Q: The target is a DUF2383 domain-containing protein from Pseudomonadota: MPEHNASADEEVLSDLAHKLVDQVALYGVAKDRARDPRVVDAIQRAKLARAELLQEISGKIWMQDMTAIDQGTKLGSAHKAFQRLRDMSDANDDAVIDEVERGEDYLRERVANAGHDVRLSAHTRNYLQTVVSRIERTLDEVRDLRKSL

The starting binder is an antibody Fv, numbered sequentially along each chain: VH: EVQLQESGPSLVKPSQTLSLTCSVTGDSKTIIALSWIRKFPGNKLEYMGYIFFNGFTNYHPSLKSRISITRDTSKNQYYLQLNSVTTEDTATYYCARKGLDYWGQGTSVTVSS VL: DIVLTQSPATLSVTPGDSVSLSCRASQSIEDRLHWYQQKSHESPRLLIKYASESHSGIPSRFSGSGSGTDFTLSINSVETEDFGMYFCQQSYDPPVTFGGGTKLEIK

How does it sit?

A: All structures and binding outcomes here are computed predictions, not measurements. Target W62 lies between the antibody chains, among heavy Y47, K98 and L100 and light H34, Q89, S91 and V96. Heavy CDR-H2 covers the target helices around A17 and S58, while CDR-H1 meets target Q64. Light R32 forms a salt bridge with target D9, and light Y92 rests against target H123.

Q: Is there any binding penalty from heavy T30S, heavy F56I and light S54L?

A: None is predicted, and no bonus either, so the starting design remains the parent, the best so far. The smaller heavy I56 keeps target L54 and Q55 but no longer reaches A51. Heavy 30 only grazes target Q64 either way, and light 54 has no stable contact. Elsewhere, light E30 leaves target H123.

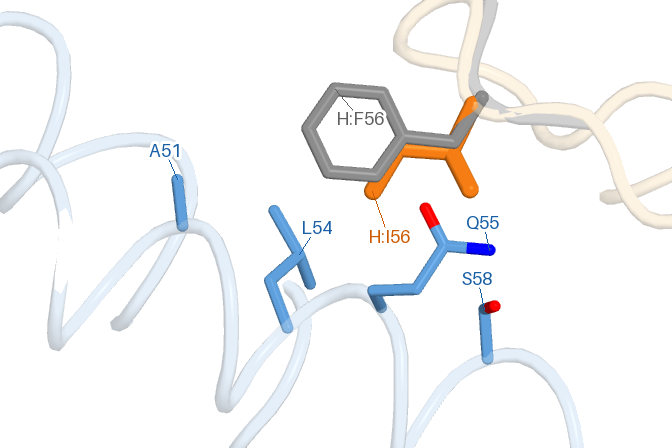
Heavy F56I is shown near target A51, L54, Q55 and S58, with the old side chain gray, the new one orange and the target's residues blue. Dashes in these pictures mark polar contacts in a single prediction; the description keeps to bonds found in a majority of the models.

Q: Is binding better after heavy F56Y, heavy K98D and light R32W, or not?

A: Not; it's predicted to be far worse. In the parent, heavy K98 hydrogen-bonds to the backbone of target S58 and I61. An aspartate side chain cannot donate those bonds, and tryptophan cannot replace light R32's salt bridge to target D9. Either loss could matter, but this design has no reliable pose to inspect.

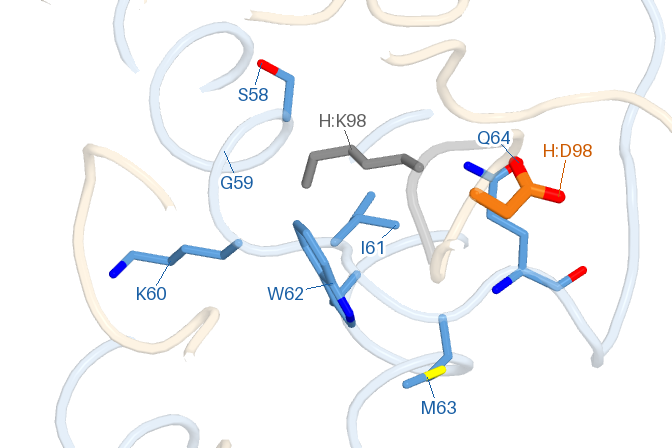
Heavy K98D is laid onto the parent's pose, beside target S58 through Q64.

Q: Are heavy I32L, heavy K98G and light R32Y harmful or helpful to the complex?

A: Very harmful, by the prediction. The same lysine and arginine disappear, this time without adding an acid, which suggests that losing their interactions may be costly in itself. The placement is too uncertain to tell whether heavy L32 keeps the isoleucine's contact with target Q64.

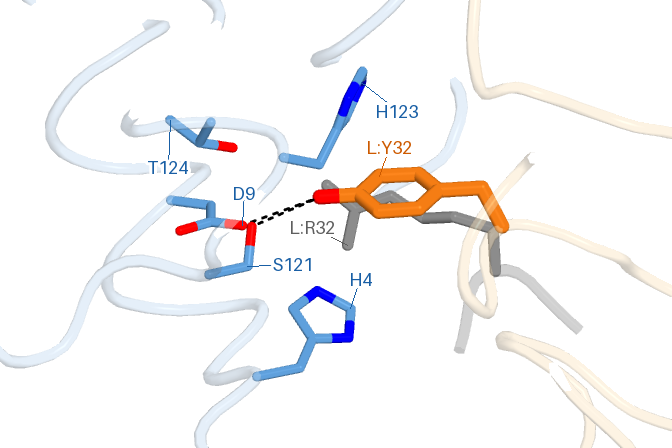
Light R32Y is shown with target H4, D9 and H123.

Q: Do heavy K29R, T30I and G99M make a better or a worse binder?

A: Neither; predicted binding stays comparable, and the parent stands. Heavy M99 trades glycine's backbone bond to target W62 for packing against M63 and D65, and heavy R97 gains a salt bridge to target D65. Heavy I32 and A33 lose target Q64, so gains and losses may cancel. Heavy 29 and 30 remain peripheral.

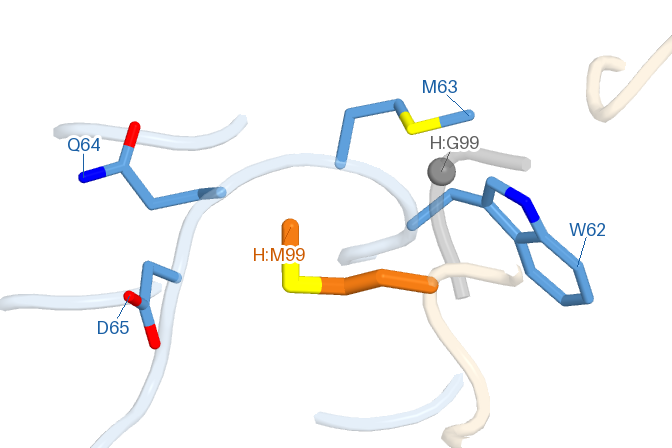
Heavy G99M is shown with target W62, M63, Q64 and D65.

Q: Is the design with heavy T57I, N58Y and L100Y predicted to strengthen or weaken binding?

A: It's predicted to weaken it. In the parent, heavy T57's backbone bonds to target Q55, heavy N58 brushes that residue, and heavy L100 lies against target W62. Tyrosine might crowd the tryptophan, but without a dependable pose the cause stays open.

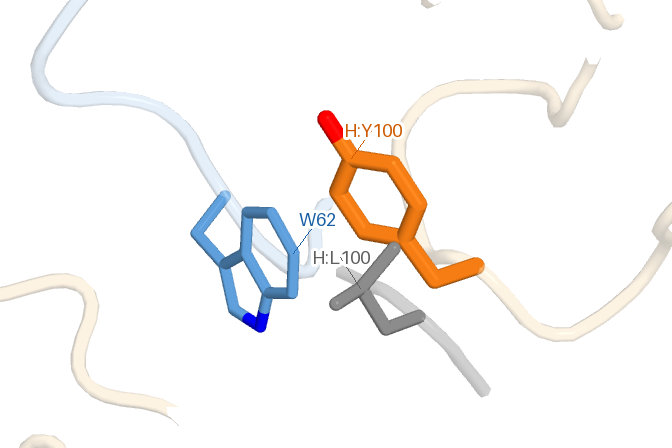
Heavy L100Y is shown with target W62.

Q: Any binding penalty from heavy T30S, heavy F56I and light V96Y?

A: None; it's a large predicted bonus, and this becomes the parent. Light Y96 keeps valine's contact with target W62 and adds a hydrogen bond to the backbone of target G59. Light H34 and Y92 gain bonds to target W62 and H123, respectively. The same heavy edits are neutral alongside light S54L, so light V96Y is the likely cause, plausibly because its ring packs while its hydroxyl reaches the backbone.

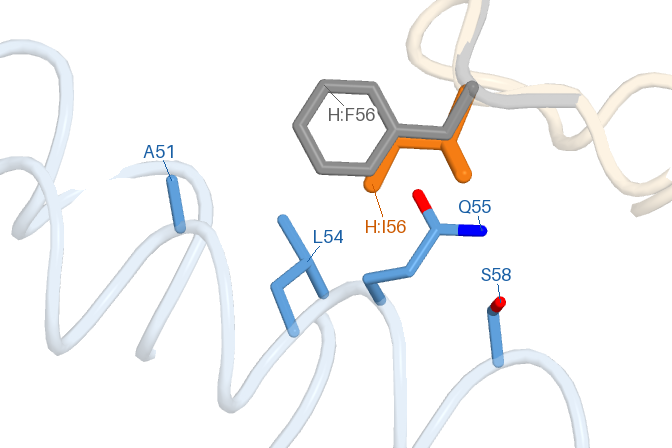
Heavy F56I is shown with target A51, L54, Q55 and S58.

Q: Is binding better after heavy F53G, light Y50L and light Y96I?

A: No, the prediction is far worse, and the pose shifts. Heavy G53 gains a backbone bond to target D65 but has no ring to cover H18, V21 and I69. Light L50 and I96 still touch target A6 and W62, respectively, but lack hydroxyls and lose the bonds to target E10 and G59.

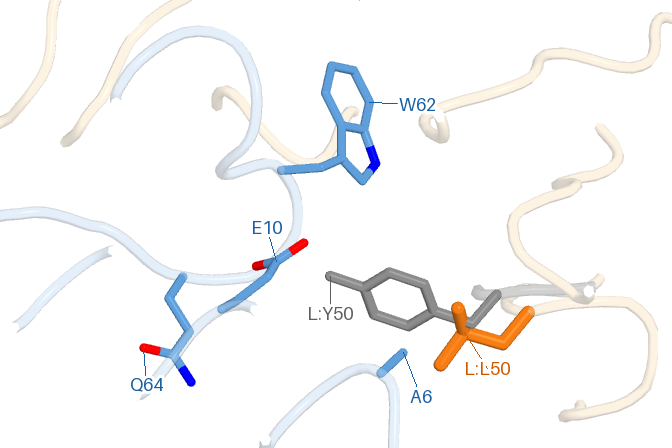
Light Y50L is shown with target A6, E10, W62 and Q64.

Q: Are heavy I32L, heavy N54S and light Y92F harmful or helpful?

A: Helpful in the model, and all three enter the parent. Heavy 32 moves from target M66 to Q64, adding a backbone hydrogen bond, and light K49 regains target M63. That may outweigh heavy S54's looser contact with target V21 and light F92's lost hydrogen bond to target H123, against which its ring still rests.

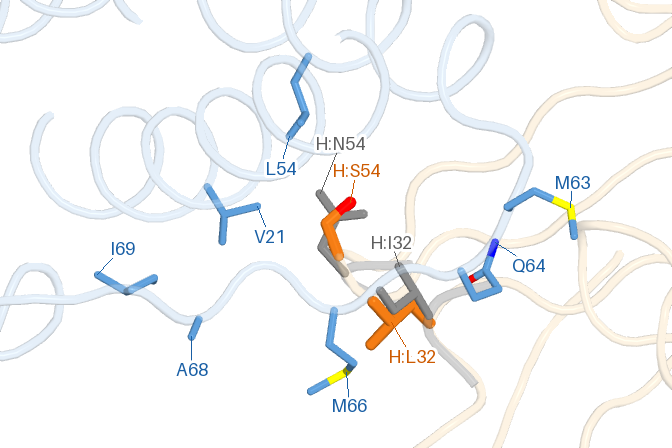
Heavy I32L and N54S are shown with target V21, L54, Q64 and M66.

Q: Do heavy S30D, heavy Y50F and light Y96I turn this into a better or a worse binder?

A: A worse binder, as modelled. Heavy F50 and light I96 keep their packing, but the heavy tyrosine's hydrogen bonds to target S58 and G59 vanish, as does the light tyrosine's bond to G59. Hydrophobic contact alone seems insufficient here, though contacts with target H123 also go. Heavy 30 still only skims target Q64.

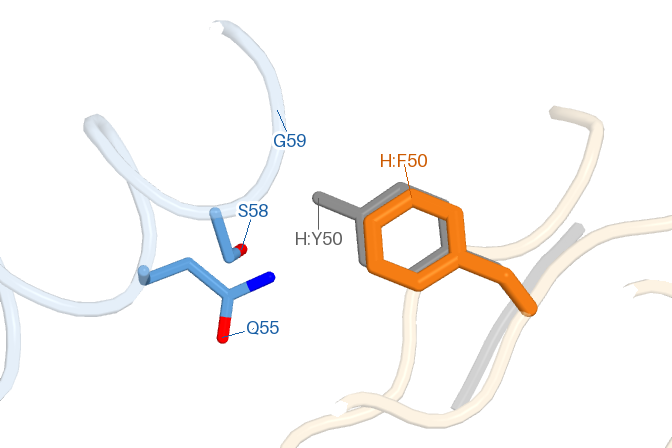
Heavy Y50F is shown with target Q55, S58 and G59.

Q: Should heavy I56F, heavy K98G and light Y96A strengthen or weaken binding?

A: They're predicted to weaken it greatly, and no trustworthy pose emerges. Glycine and alanine remove two side chains that flank target W62 and bond to the nearby backbone. That seems a likelier cause than restoring heavy F56, which fits against target L54 and Q55 in the starting design.

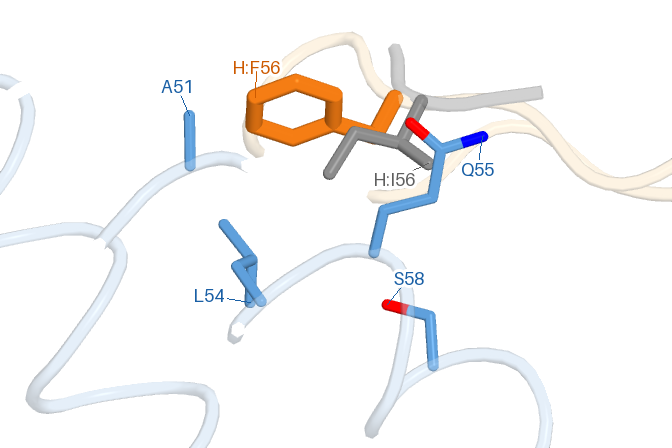
Heavy I56F is shown with target A51, L54, Q55 and S58.

Q: Any penalty from heavy F53V, heavy L100Q and light Y50R?

A: Yes, a predicted penalty. Heavy V53 loses target H18 and V21, presumably for lack of reach. Light R50 loses tyrosine's bond to target E10, forms no salt bridge in its place, and hardly meets target A6 and M63. Heavy Q100, though more polar than leucine, still lies against target W62.

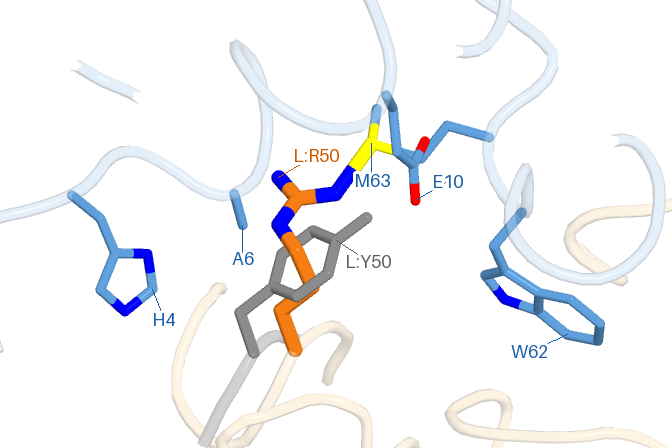
Light Y50R is shown with target A6, E10 and M63.

Q: Is binding better after heavy I31Q, F52S and I56R, or not?

A: Not; it's computed to be far worse. Heavy F52 spans target A17, S58 and I61, whereas the small serine holds none of them. Heavy R56 keeps target L54 but drops Q55, and heavy 31 stays marginal. Heavy Y50 also loses its bonds to target S58, suggesting that the surrounding packing helps position it.

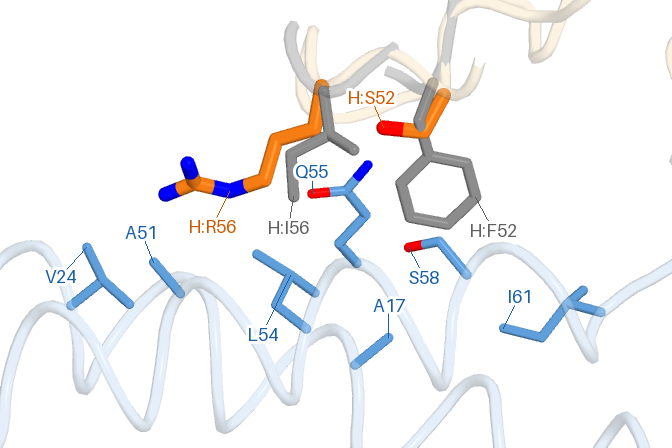
Heavy I56R and F52S are shown with target A17, L54, Q55, S58 and I61.

Q: Do light H34S, K49F and S91F harm or help the complex?

A: Neither; the prediction is roughly neutral, so the parent stays. Light S34 gives up histidine's hydrogen bond and most of its contact with target W62. Light F91 and F49 keep their predecessors' partners, target W62 and M63. A new salt bridge from heavy R97 to target D65 may help compensate.

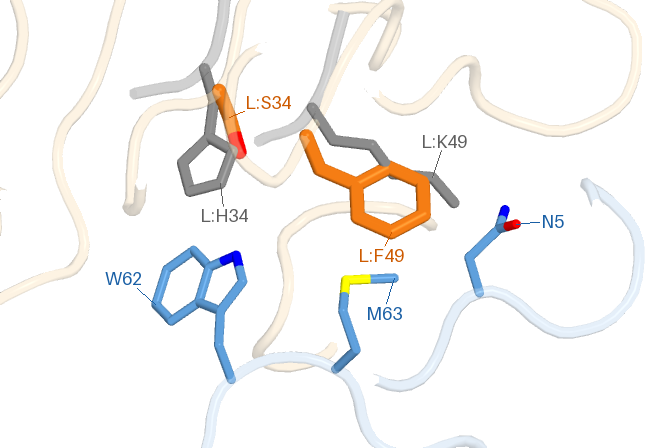
Light K49F and H34S are shown with target N5, W62 and M63.

Q: Is it a better or a worse binder with heavy F53I, heavy K98V and light Y96F?

A: A far worse one is predicted. The new side chains are all hydrophobic, but they cannot supply heavy K98's bonds to target S58 and I61 or light Y96's to target G59. The ring covering target H18 and V21 goes too. With the pose unresolved, these explanations are inferences from the parent.

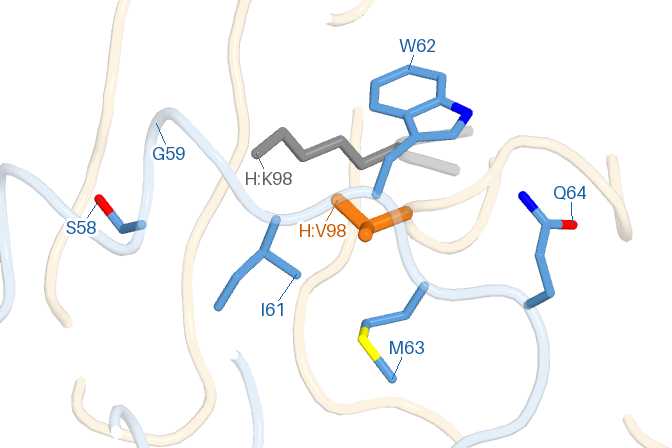
Heavy K98V is shown with target S58, G59, I61 and W62.

Q: Are heavy K29E, heavy I56F and light F92Y expected to strengthen or weaken binding?

A: They're expected to weaken it. Heavy E29 loses a faint contact with target M66, and light Y92 only brushes target H123, where phenylalanine packs. Yet heavy F56 adds target A51 to its contacts. These small shifts don't clearly explain the result.

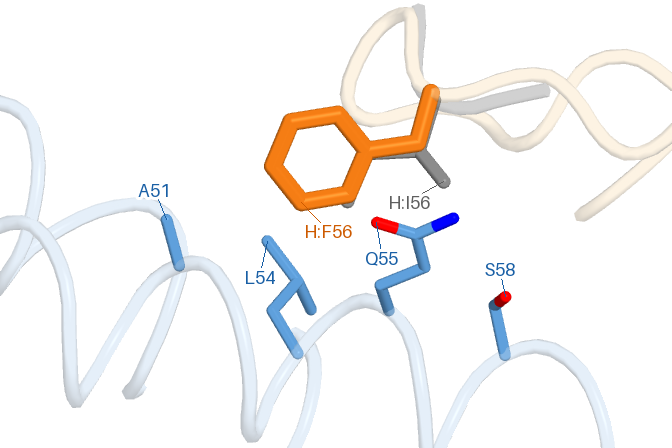
Heavy I56F is shown beside target A51, L54, Q55 and S58.

Q: Any binding penalty from heavy A33T, heavy L34W and light F92Y?

A: None; it's a predicted bonus, and this design becomes the parent. Here light Y92 both packs against target H123 and hydrogen-bonds to it. Heavy L32 and T33 give up backbone bonds to target Q64, and heavy L32 instead pairs with the backbone of target M66. Heavy 34 has no lasting target contact before or after, so any effect is probably indirect. Light F92Y also appears in the preceding design, so it cannot simply take the credit.

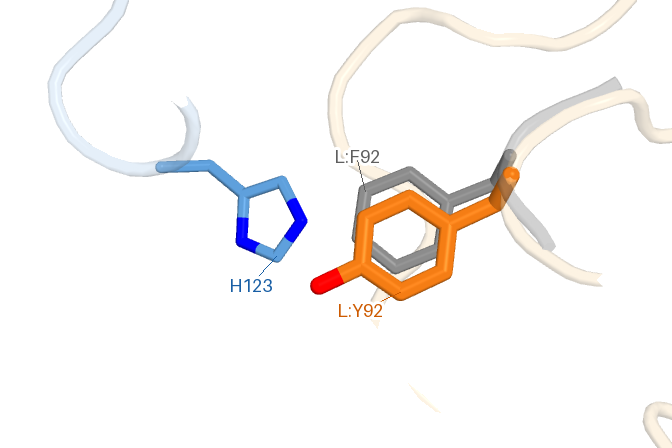
Light F92Y is shown with target H123.

Q: On this parent, is binding better after heavy I56F, heavy K98G and light Y96A?

A: No, it's again predicted to be far worse, with no settled pose. The rearranged CDR-H1 apparently cannot make up for removing the lysine and tyrosine around target W62, and neither can a larger side chain facing target L54 and Q55.

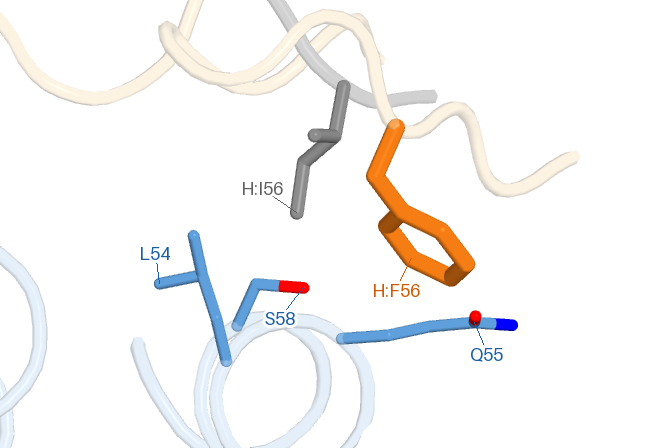
Heavy I56F is shown with target L54, Q55 and S58.

Q: Which design is best overall?

A: The current parent, which carries heavy T30S, I32L, A33T, L34W, N54S and F56I, plus light V96Y. Light 92 is back to its original tyrosine. Its interface is confidently modelled, and its predicted binding is far better than the starting design's.

Its sequence is: VH: EVQLQESGPSLVKPSQTLSLTCSVTGDSKSILTWSWIRKFPGNKLEYMGYIFFSGITNYHPSLKSRISITRDTSKNQYYLQLNSVTTEDTATYYCARKGLDYWGQGTSVTVSS VL: DIVLTQSPATLSVTPGDSVSLSCRASQSIEDRLHWYQQKSHESPRLLIKYASESHSGIPSRFSGSGSGTDFTLSINSVETEDFGMYFCQQSYDPPYTFGGGTKLEIK

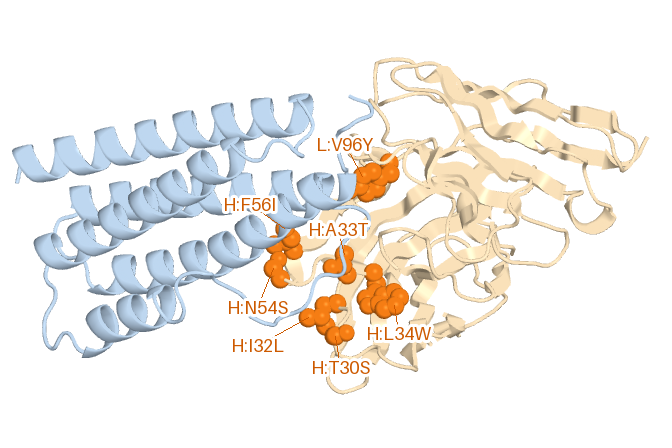
The whole final complex is shown with the target pale blue, the binder pale orange and the side chains that differ from the start as orange spheres.

Q: What does this target want from a binder?

A: The predictions favor enclosing target W62 while hydrogen-bonding to the backbone just before it. That means tyrosine at light 96, lysine at heavy 98 and tyrosine at heavy 50, with heavy L100 helping to line the pocket. On the helices, they favor phenylalanines at heavy 52 and 53 over target A17, H18 and V21, and a hydrophobic residue such as isoleucine at heavy 56. Around the edge, the best design pairs light R32, Y50 and Y92 with target D9, E10 and H123, and heavy L32's backbone with target M66.

They argue against replacing heavy K98, removing the hydroxyls at heavy 50 and light 96, or shrinking the rings at heavy 52 and 53. Because the edits come in groups, these preferences are inferences, and light Y96 has the most direct support.